The target is a sporulation/spore germination protein from Cyanobacteriota, or possibly one domain of it: MIRGFVLFNLVWFIVSGCRSPEPPSVAVSPSPAVATSKASPKPGGRTITVNIFQLDSQCNKFITSKETIAANQPVTQAIAKTLEKANSESLGVAGYRVKVASRVATVDFRPIPNARRSLLSLANCEQLSLFGSVRRSLTQNPALKIKSVRFTDRGQLIKPR

The starting design is an 81-residue minibinder: NDLEPDSPAYAKAEWVLEYGLNNYKDMIKITKEGVRYLLKKGIKPEVIRKVLKEFLKKADDEREKEAIEEALKTLEEEASQ

Backbone model:
Amino acid sequence: MIRGFVLFNLVWFIVSGCRSPEPPSVAVSPSPAVATSKASPKPGGRTITVNIFQLDSQCNKFITSKETIAANQPVTQAIAKTLEKANSESLGVAGYRVKVASRVATVDFRPIPNARRSLLSLANCEQLSLFGSVRRSLTQNPALKIKSVRFTDRGQLIKPR
Amino acid sequence: NDLEPDSPAYAKAEWVLEYGLNNYKDMIKITKEGVRYLLKKGIKPEVIRKVLKEFLKKADDEREKEAIEEALKTLEEEASQ
Repeated sequence: MIRGFVLFNLVWFIVSGCRSPEPPSVAVSPSPAVATSKASPKPGGRTITVNIFQLDSQCNKFITSKETIAANQPVTQAIAKTLEKANSESLGVAGYRVKVASRVATVDFRPIPNARRSLLSLANCEQLSLFGSVRRSLTQNPALKIKSVRFTDRGQLIKPR
Repeated sequence: NDLEPDSPAYAKAEWVLEYGLNNYKDMIKITKEGVRYLLKKGIKPEVIRKVLKEFLKKADDEREKEAIEEALKTLEEEASQ
């Protein structure tokens, strides 16, 4: 079946085949667009630049990266970027919801379905990587207007270990 | 250097103390317990003090300010022992 389709295409284009020297013209892909593709603003939307924090792999210090996020939901976008860098799914987090009231962000984590571990079982470094990074990314960017962060798991405050 | 805000010790102190300040029903009690816990874990008093002073600068209301001031008082009492 698949072999018959391929043979049909080869016969057709071999006979007429000089018409797609595509590799050279497509290969003008060496456009030296080196720089800022990840920082490209979304079409039709205002953006802001924020510092996103993550704990290094040795649990020795927080490091930052500059990220461009959509300005219309900057708190949600900052959390999303932070959780991506923390590899939060490997820590048992499937998602989150955030509510902001009086400059306090309440971040309610959603466990992976059928997860066998809780956020309370995370080691100290894992907790700093997850909760510390989110808190810093929210509180150290003045444009977000967050004073403090509450972390909950299914509505219950997560106690520091 | 544990006094640097990017240090794990500083971040631990921030999280423990912020947890106390976000326990609205027992804010003063839980924040003071947070200070004792951090000291027991070997976090240096000067790190805890720096975090509490930074939180005091941003405190919104009198209850939050009182909780931070009581925590600072607890810190100096416990650290002198």

The target site combines hydrophobic residues, including Phe62, Phe131, Leu157 and Pro160, with positively charged ones, including Arg135, Arg136, Lys147, Arg150 and Lys159. The binder lays its first helix across this surface. All structures and binding changes here come from computation, not laboratory measurement. Each variant is made from, and compared with, the best design so far, called the template.

True or false: compared with the starting design, N23K/Y24F changes binding very little.

Prediction: True. In the loop after helix 1, Lys23 only grazes target Leu157, as Asn23 does. Phe24 lacks the tyrosine hydroxyl and loses contact with target Arg150. Elsewhere, binder Asn22 gains a hydrogen bond to target Ser148, and binder Trp15 parts from target Phe151. The starting design remains the template.

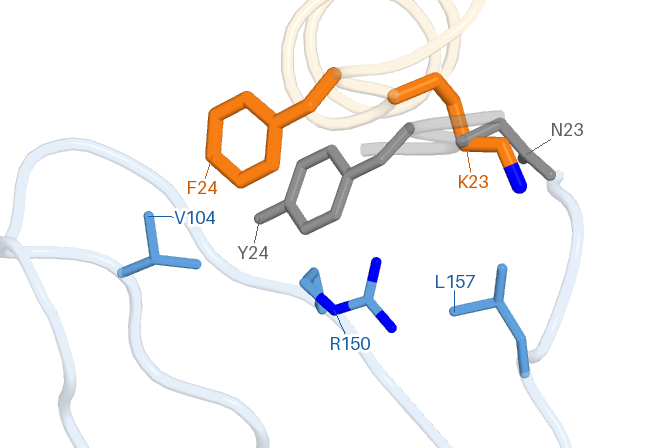
N23K/Y24F is shown with old side chains in gray, new ones in orange, and target Val104, Arg150 and Leu157 in blue. In every panel, a dashed line is a polar contact in that particular model; some don't hold up in repeat predictions, and the text doesn't count them.

Does K12R bring about stronger binding than that of the template?

Prediction: No; modelled binding matches the template, which stays. Lys12, in helix 1, touches target Leu128 and hydrogen-bonds to target Asn124 and the Arg161 backbone. Arginine keeps the charge and the backbone bond, but leaves Leu128 and merely rests against Asn124.

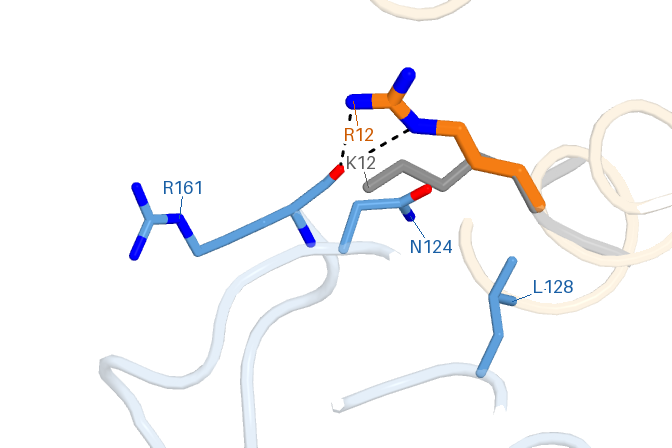
K12R is shown with target Asn124, Leu128 and Arg161.

Is I30E positive, negative or null for affinity?

Prediction: Positive, most likely. Ile30, in helix 2, has no lasting contact with the target, whereas glutamate forms a salt bridge with target Lys159. Binder Asn22 also gains a hydrogen bond to target Ser148. Giving the basic lysine an acidic partner plausibly explains the gain, and this variant becomes the template.

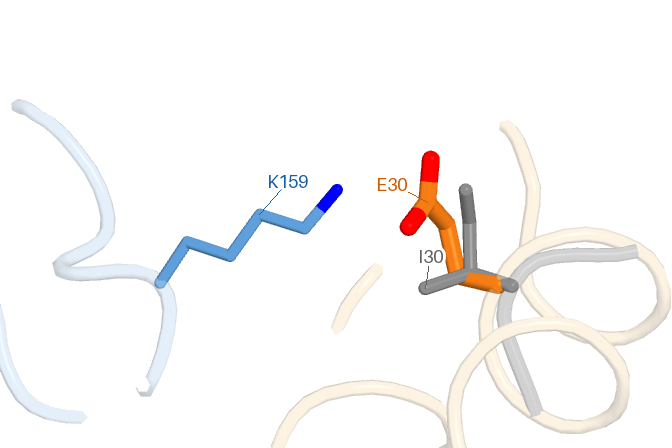
I30E is shown with target Lys159.

Does the N23Y variant lose affinity for the target?

Prediction: No, computed affinity is preserved. Asparagine and tyrosine both lie against target Leu157 from this loop position, and the larger ring finds no additional partner. The mutation is not kept.

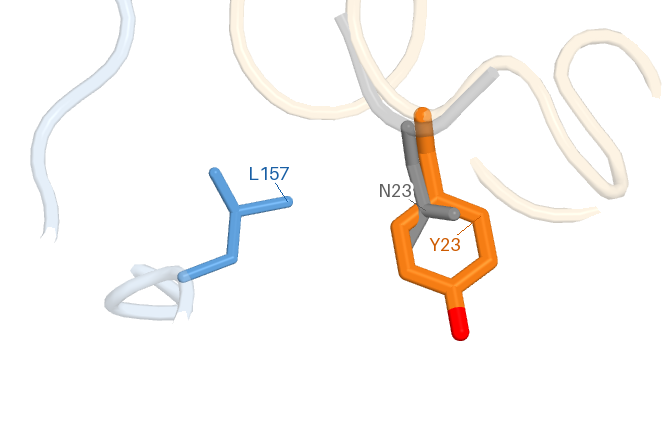
N23Y is shown with target Leu157.

True or false: K53E makes little difference to binding.

Prediction: True. Neither lysine nor glutamate at this helix 3 position engages the target consistently. Extra negative charge seems to offer little without a partner in reach, and the template keeps Lys53.

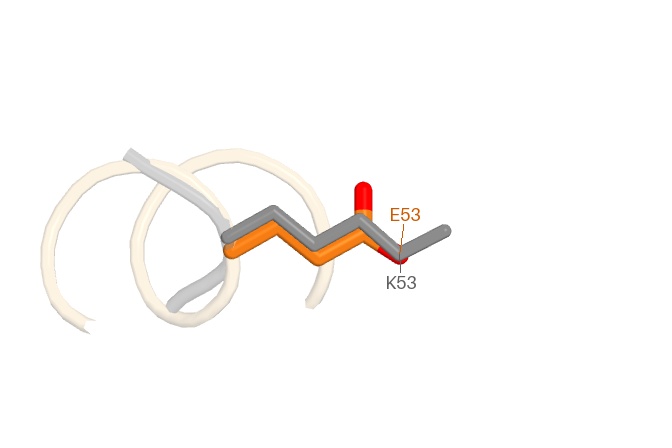
K53E is shown, with no target residue near enough to draw.

Does W15S/Y37N bind more strongly than the template?

Prediction: No, modelled binding weakens. Trp15, in helix 1, nestles against target Gln127, Phe131, Phe151 and Pro160, of which the small, polar serine reaches only Pro160. In helix 2, Asn37 gives up the tyrosine's contact with target Arg161, including a hydrogen bond to its backbone.

Among other shifts, binder Lys41 takes over that bond, and binder Glu14 loses its salt bridge to target Arg135. Uncovering the hydrophobic patch is a likely cost, although neither mutation is tested alone. Both are discarded.

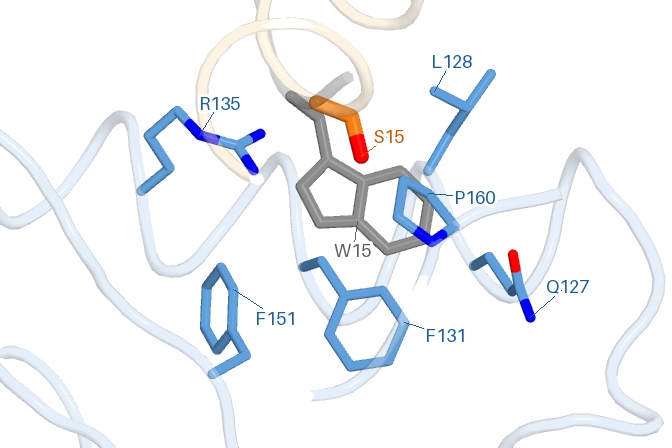
W15S is shown with target Gln127, Phe131, Phe151, Pro160 and their neighbors.

On the template carrying Glu30, is K12R positive, negative or null for affinity?

Prediction: Null, most likely. Here the binder's lysine hydrogen-bonds to target Asn124 and leans on Leu128, while arginine only skims those residues and target Arg161. The lysine's contacts therefore appear to contribute little. The template is unchanged.

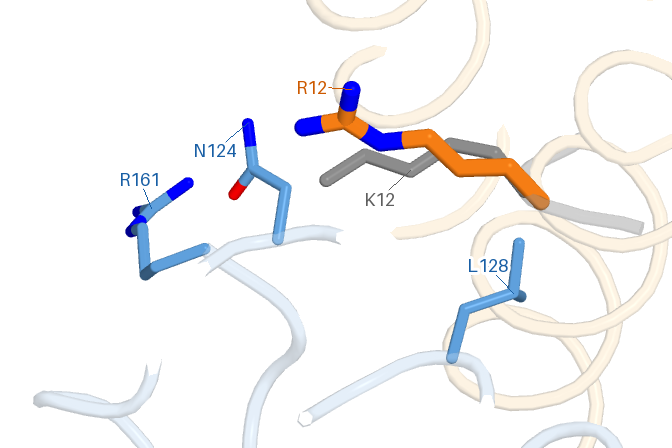
K12R appears beside target Asn124, Leu128 and Arg161.

Does the P8A/W15L variant lose affinity for the target?

Prediction: No, it is expected to gain affinity. In helix 1, Ala8 keeps proline's contact with target Asn60 and adds a backbone-to-backbone hydrogen bond with it, perhaps because alanine has the amide hydrogen that proline lacks. Leu15 stays against target Phe131 and Pro160, exchanging Gln127 and Phe151 for Gly132 and Arg135. Unlike serine, it still offers the patch a hydrophobic surface.

Some contacts lapse, including those of binder Val16 with target Pro160 and of binder Tyr37 with the target's Arg161 backbone. Credit cannot be assigned to either mutation, and both join Glu30 in the new template.

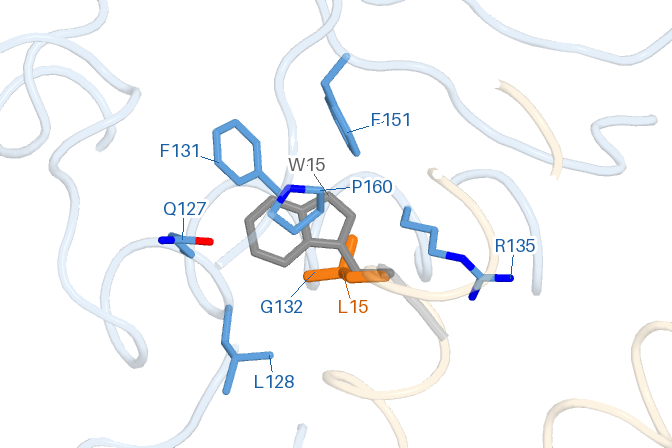
W15L is shown among target residues including Phe131, Gly132, Arg135 and Pro160.

True or false: compared with the template, D6T/V16A changes binding very little.

Prediction: True. Loop residue Thr6 loses aspartate's contact with target Lys61 but keeps the main-chain hydrogen bond to target Phe62, which needs no particular side chain. In helix 1, Ala16 is as marginal to target Pro160 as Val16. Among scattered gains and losses, binder Phe55 meets target Arg135 and binder Glu33 loses its salt bridge to target Lys159. Neither mutation is kept.

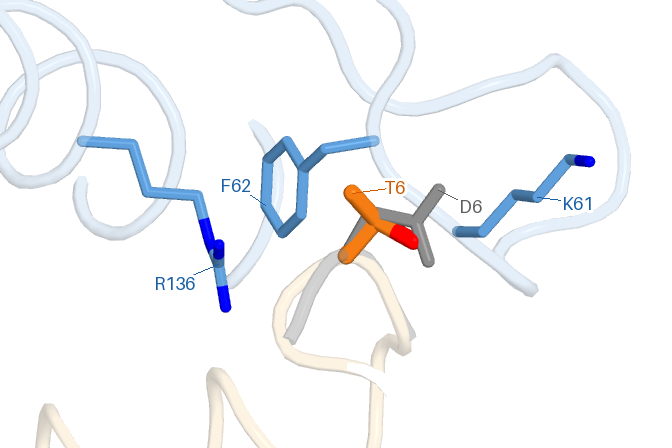
D6T is shown with target Lys61, Phe62 and Arg136.

Does Y24A bring about stronger binding?

Prediction: No; computed binding is about level with the template. Removing the ring ends this loop residue's contact with target Arg150, and neighboring Asn22 and Asn23 also lose contacts, while binder Tyr37 regains its bond to the target's Arg161 backbone. The ring appears dispensable, though the template retains it.

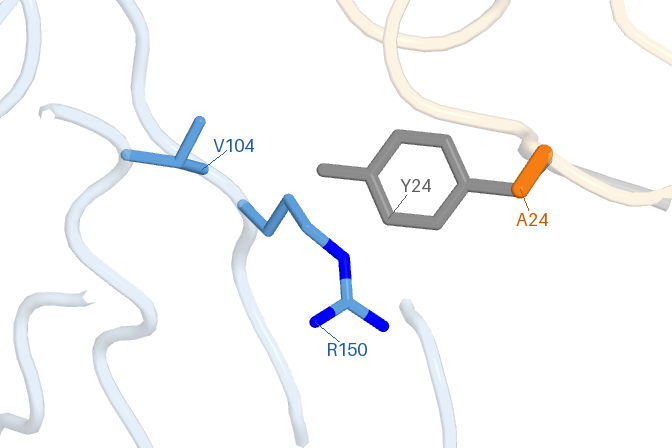
Y24A is shown with target Val104 and Arg150.

Is P5Y/E14D positive, negative or null for affinity?

Prediction: Null, most likely. Loop residue Tyr5 keeps proline's backbone hydrogen bond to target Arg136, settles against Arg136 and Gln140, and hydrogen-bonds to Arg135 and Gln140. In helix 1, the shorter Asp14 preserves glutamate's salt bridges to both target arginines. The contacts do not explain why the additions bring no benefit. The template stands.

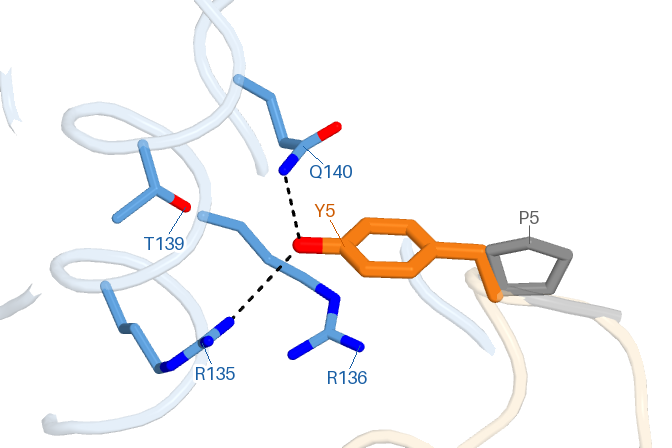
P5Y is shown with target Arg135, Arg136, Thr139 and Gln140.

Does the E33W/Y37E variant lose affinity?

Prediction: No, modelled affinity holds. In helix 2, Trp33 lies along target Lys159 in place of glutamate's salt bridge. Glu37 scarcely reaches target Arg161, against which tyrosine rests, but binder Lys41 engages that residue and may compensate. This tolerance hints that position 15 matters more than 37 in W15S/Y37N. Neither mutation is adopted.

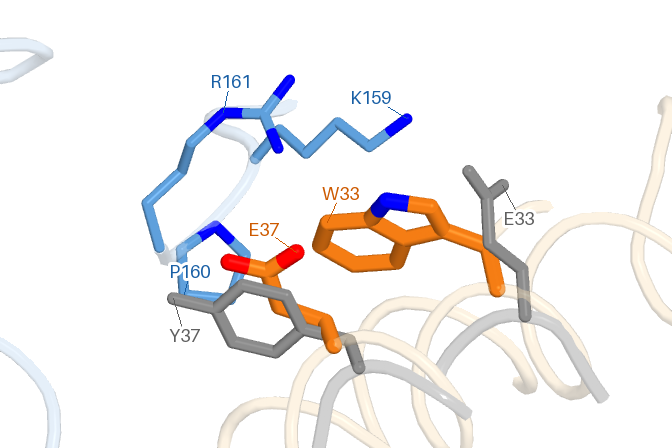
E33W/Y37E is shown with target Lys159, Pro160 and Arg161.

True or false: D6N/E14Y leaves binding much as it is in the template.

Prediction: False; modelled binding deteriorates. Tyr14 still touches target Arg135 but, being uncharged, loses glutamate's salt bridges to Arg135 and Arg136. Binder Glu18 and Glu33 also lose their bridges, to target Arg135 and Lys159 respectively. Asn6 keeps the backbone bond with target Phe62, leaves Lys61 and hydrogen-bonds to Arg136.

Since aspartate is tolerated at binder position 14, lost charge pairing with the arginines is a reasonable explanation, but each mutation removes an acid and neither is isolated. The variant is set aside.

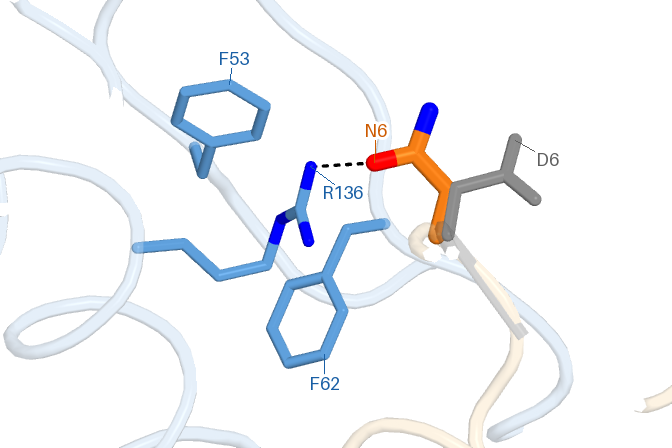
D6N is shown with target Phe53, Phe62 and Arg136, with the old binder laid onto the new pose.

Does K12H bring about stronger binding than that of the template?

Prediction: No; expected binding is about the same. Histidine keeps the hydrogen bond to the target's Arg161 backbone and sits against that residue, but gives up lysine's contacts with target Asn124 and Leu128. As with arginine, these seem expendable. Binder Glu33 again loses its salt bridge, without evident cost. Lys12 stays.

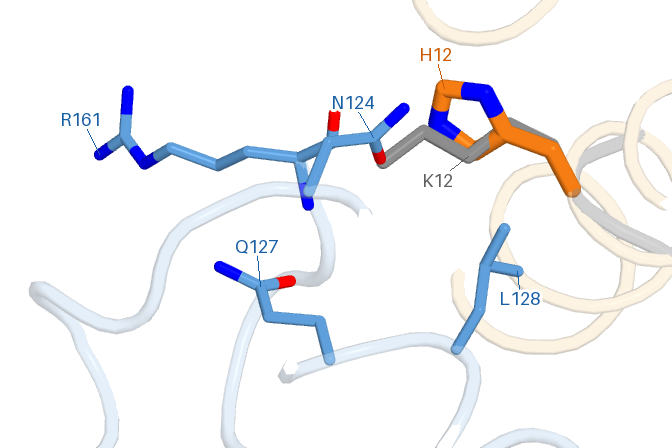
K12H is shown with target Asn124, Gln127, Leu128 and Arg161.

Is N23Y/Y24W positive, negative or null for affinity?

Prediction: Null, most likely. Tyr23 meets target Leu157 as asparagine does, and Trp24 extends tyrosine's contact with target Arg150 to include Val104. Binder Asn22 loses a backbone hydrogen bond to that arginine. Added bulk in this loop seems to matter as little as its removal, and the template is unchanged.

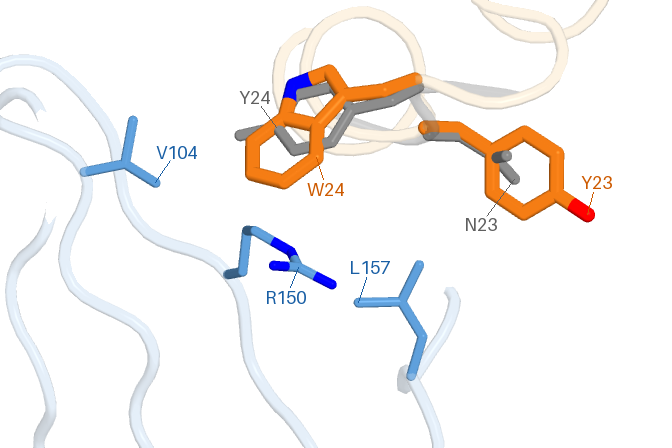
N23Y/Y24W is shown with target Val104, Arg150 and Leu157.

Does the E64Q variant lose affinity for the target?

Prediction: No, computed affinity is preserved. Neutral glutamine in helix 4 drops glutamate's salt bridge to target Lys147, and binder Asp60 loses its bridge to target Arg103. These pairs may be worth little because water competes for the charges. The mutation is not carried forward.

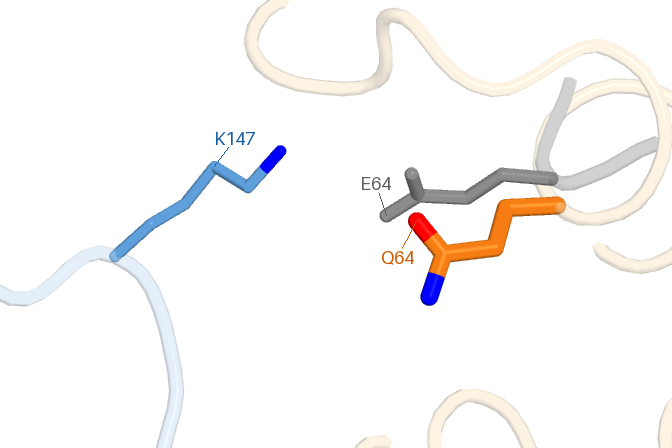
E64Q is shown with target Lys147.

The best design overall carries P8A/W15L/I30E and is predicted to bind far better than the start, with a confidently modelled interface: NDLEPDSAAYAKAELVLEYGLNNYKDMIKETKEGVRYLLKKGIKPEVIRKVLKEFLKKADDEREKEAIEEALKTLEEEASQ

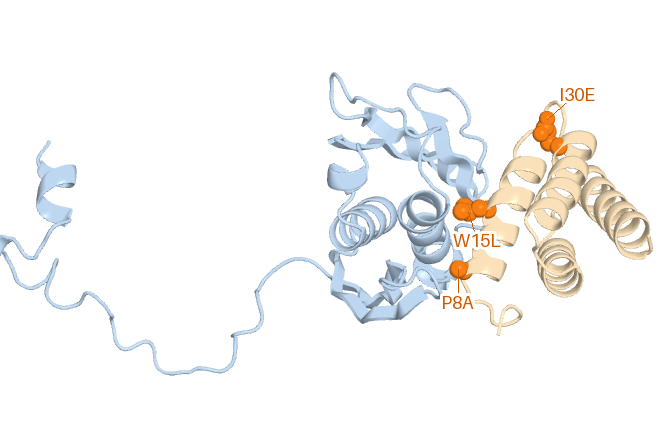
The whole complex shows the target in pale blue and the binder in pale orange, with P8A/W15L/I30E as orange spheres.

The predictions favor a binder whose first helix sets nonpolar side chains against the target's hydrophobic surface and acids against its basic residues. Binder position 15 suits a sizeable hydrophobic residue facing target Phe131 and Pro160, with leucine faring best in combination with Ala8 beside target Asn60. An acid at position 14, together with Glu18, complements target Arg135 and Arg136, while Glu30 in helix 2 pairs with target Lys159. Binder Ala11, Glu18, Tyr19 and Asn22 also line the modelled interface, though no variant tests them.

The models disfavor a small polar residue at 15 combined with loss of Tyr37, and removal of the acids at 6 and 14 together. They are largely indifferent to the substitutions tried at binder positions 12, 23, 24, 53 and 64, so an extra contact or negative charge is not by itself a reason to expect tighter binding.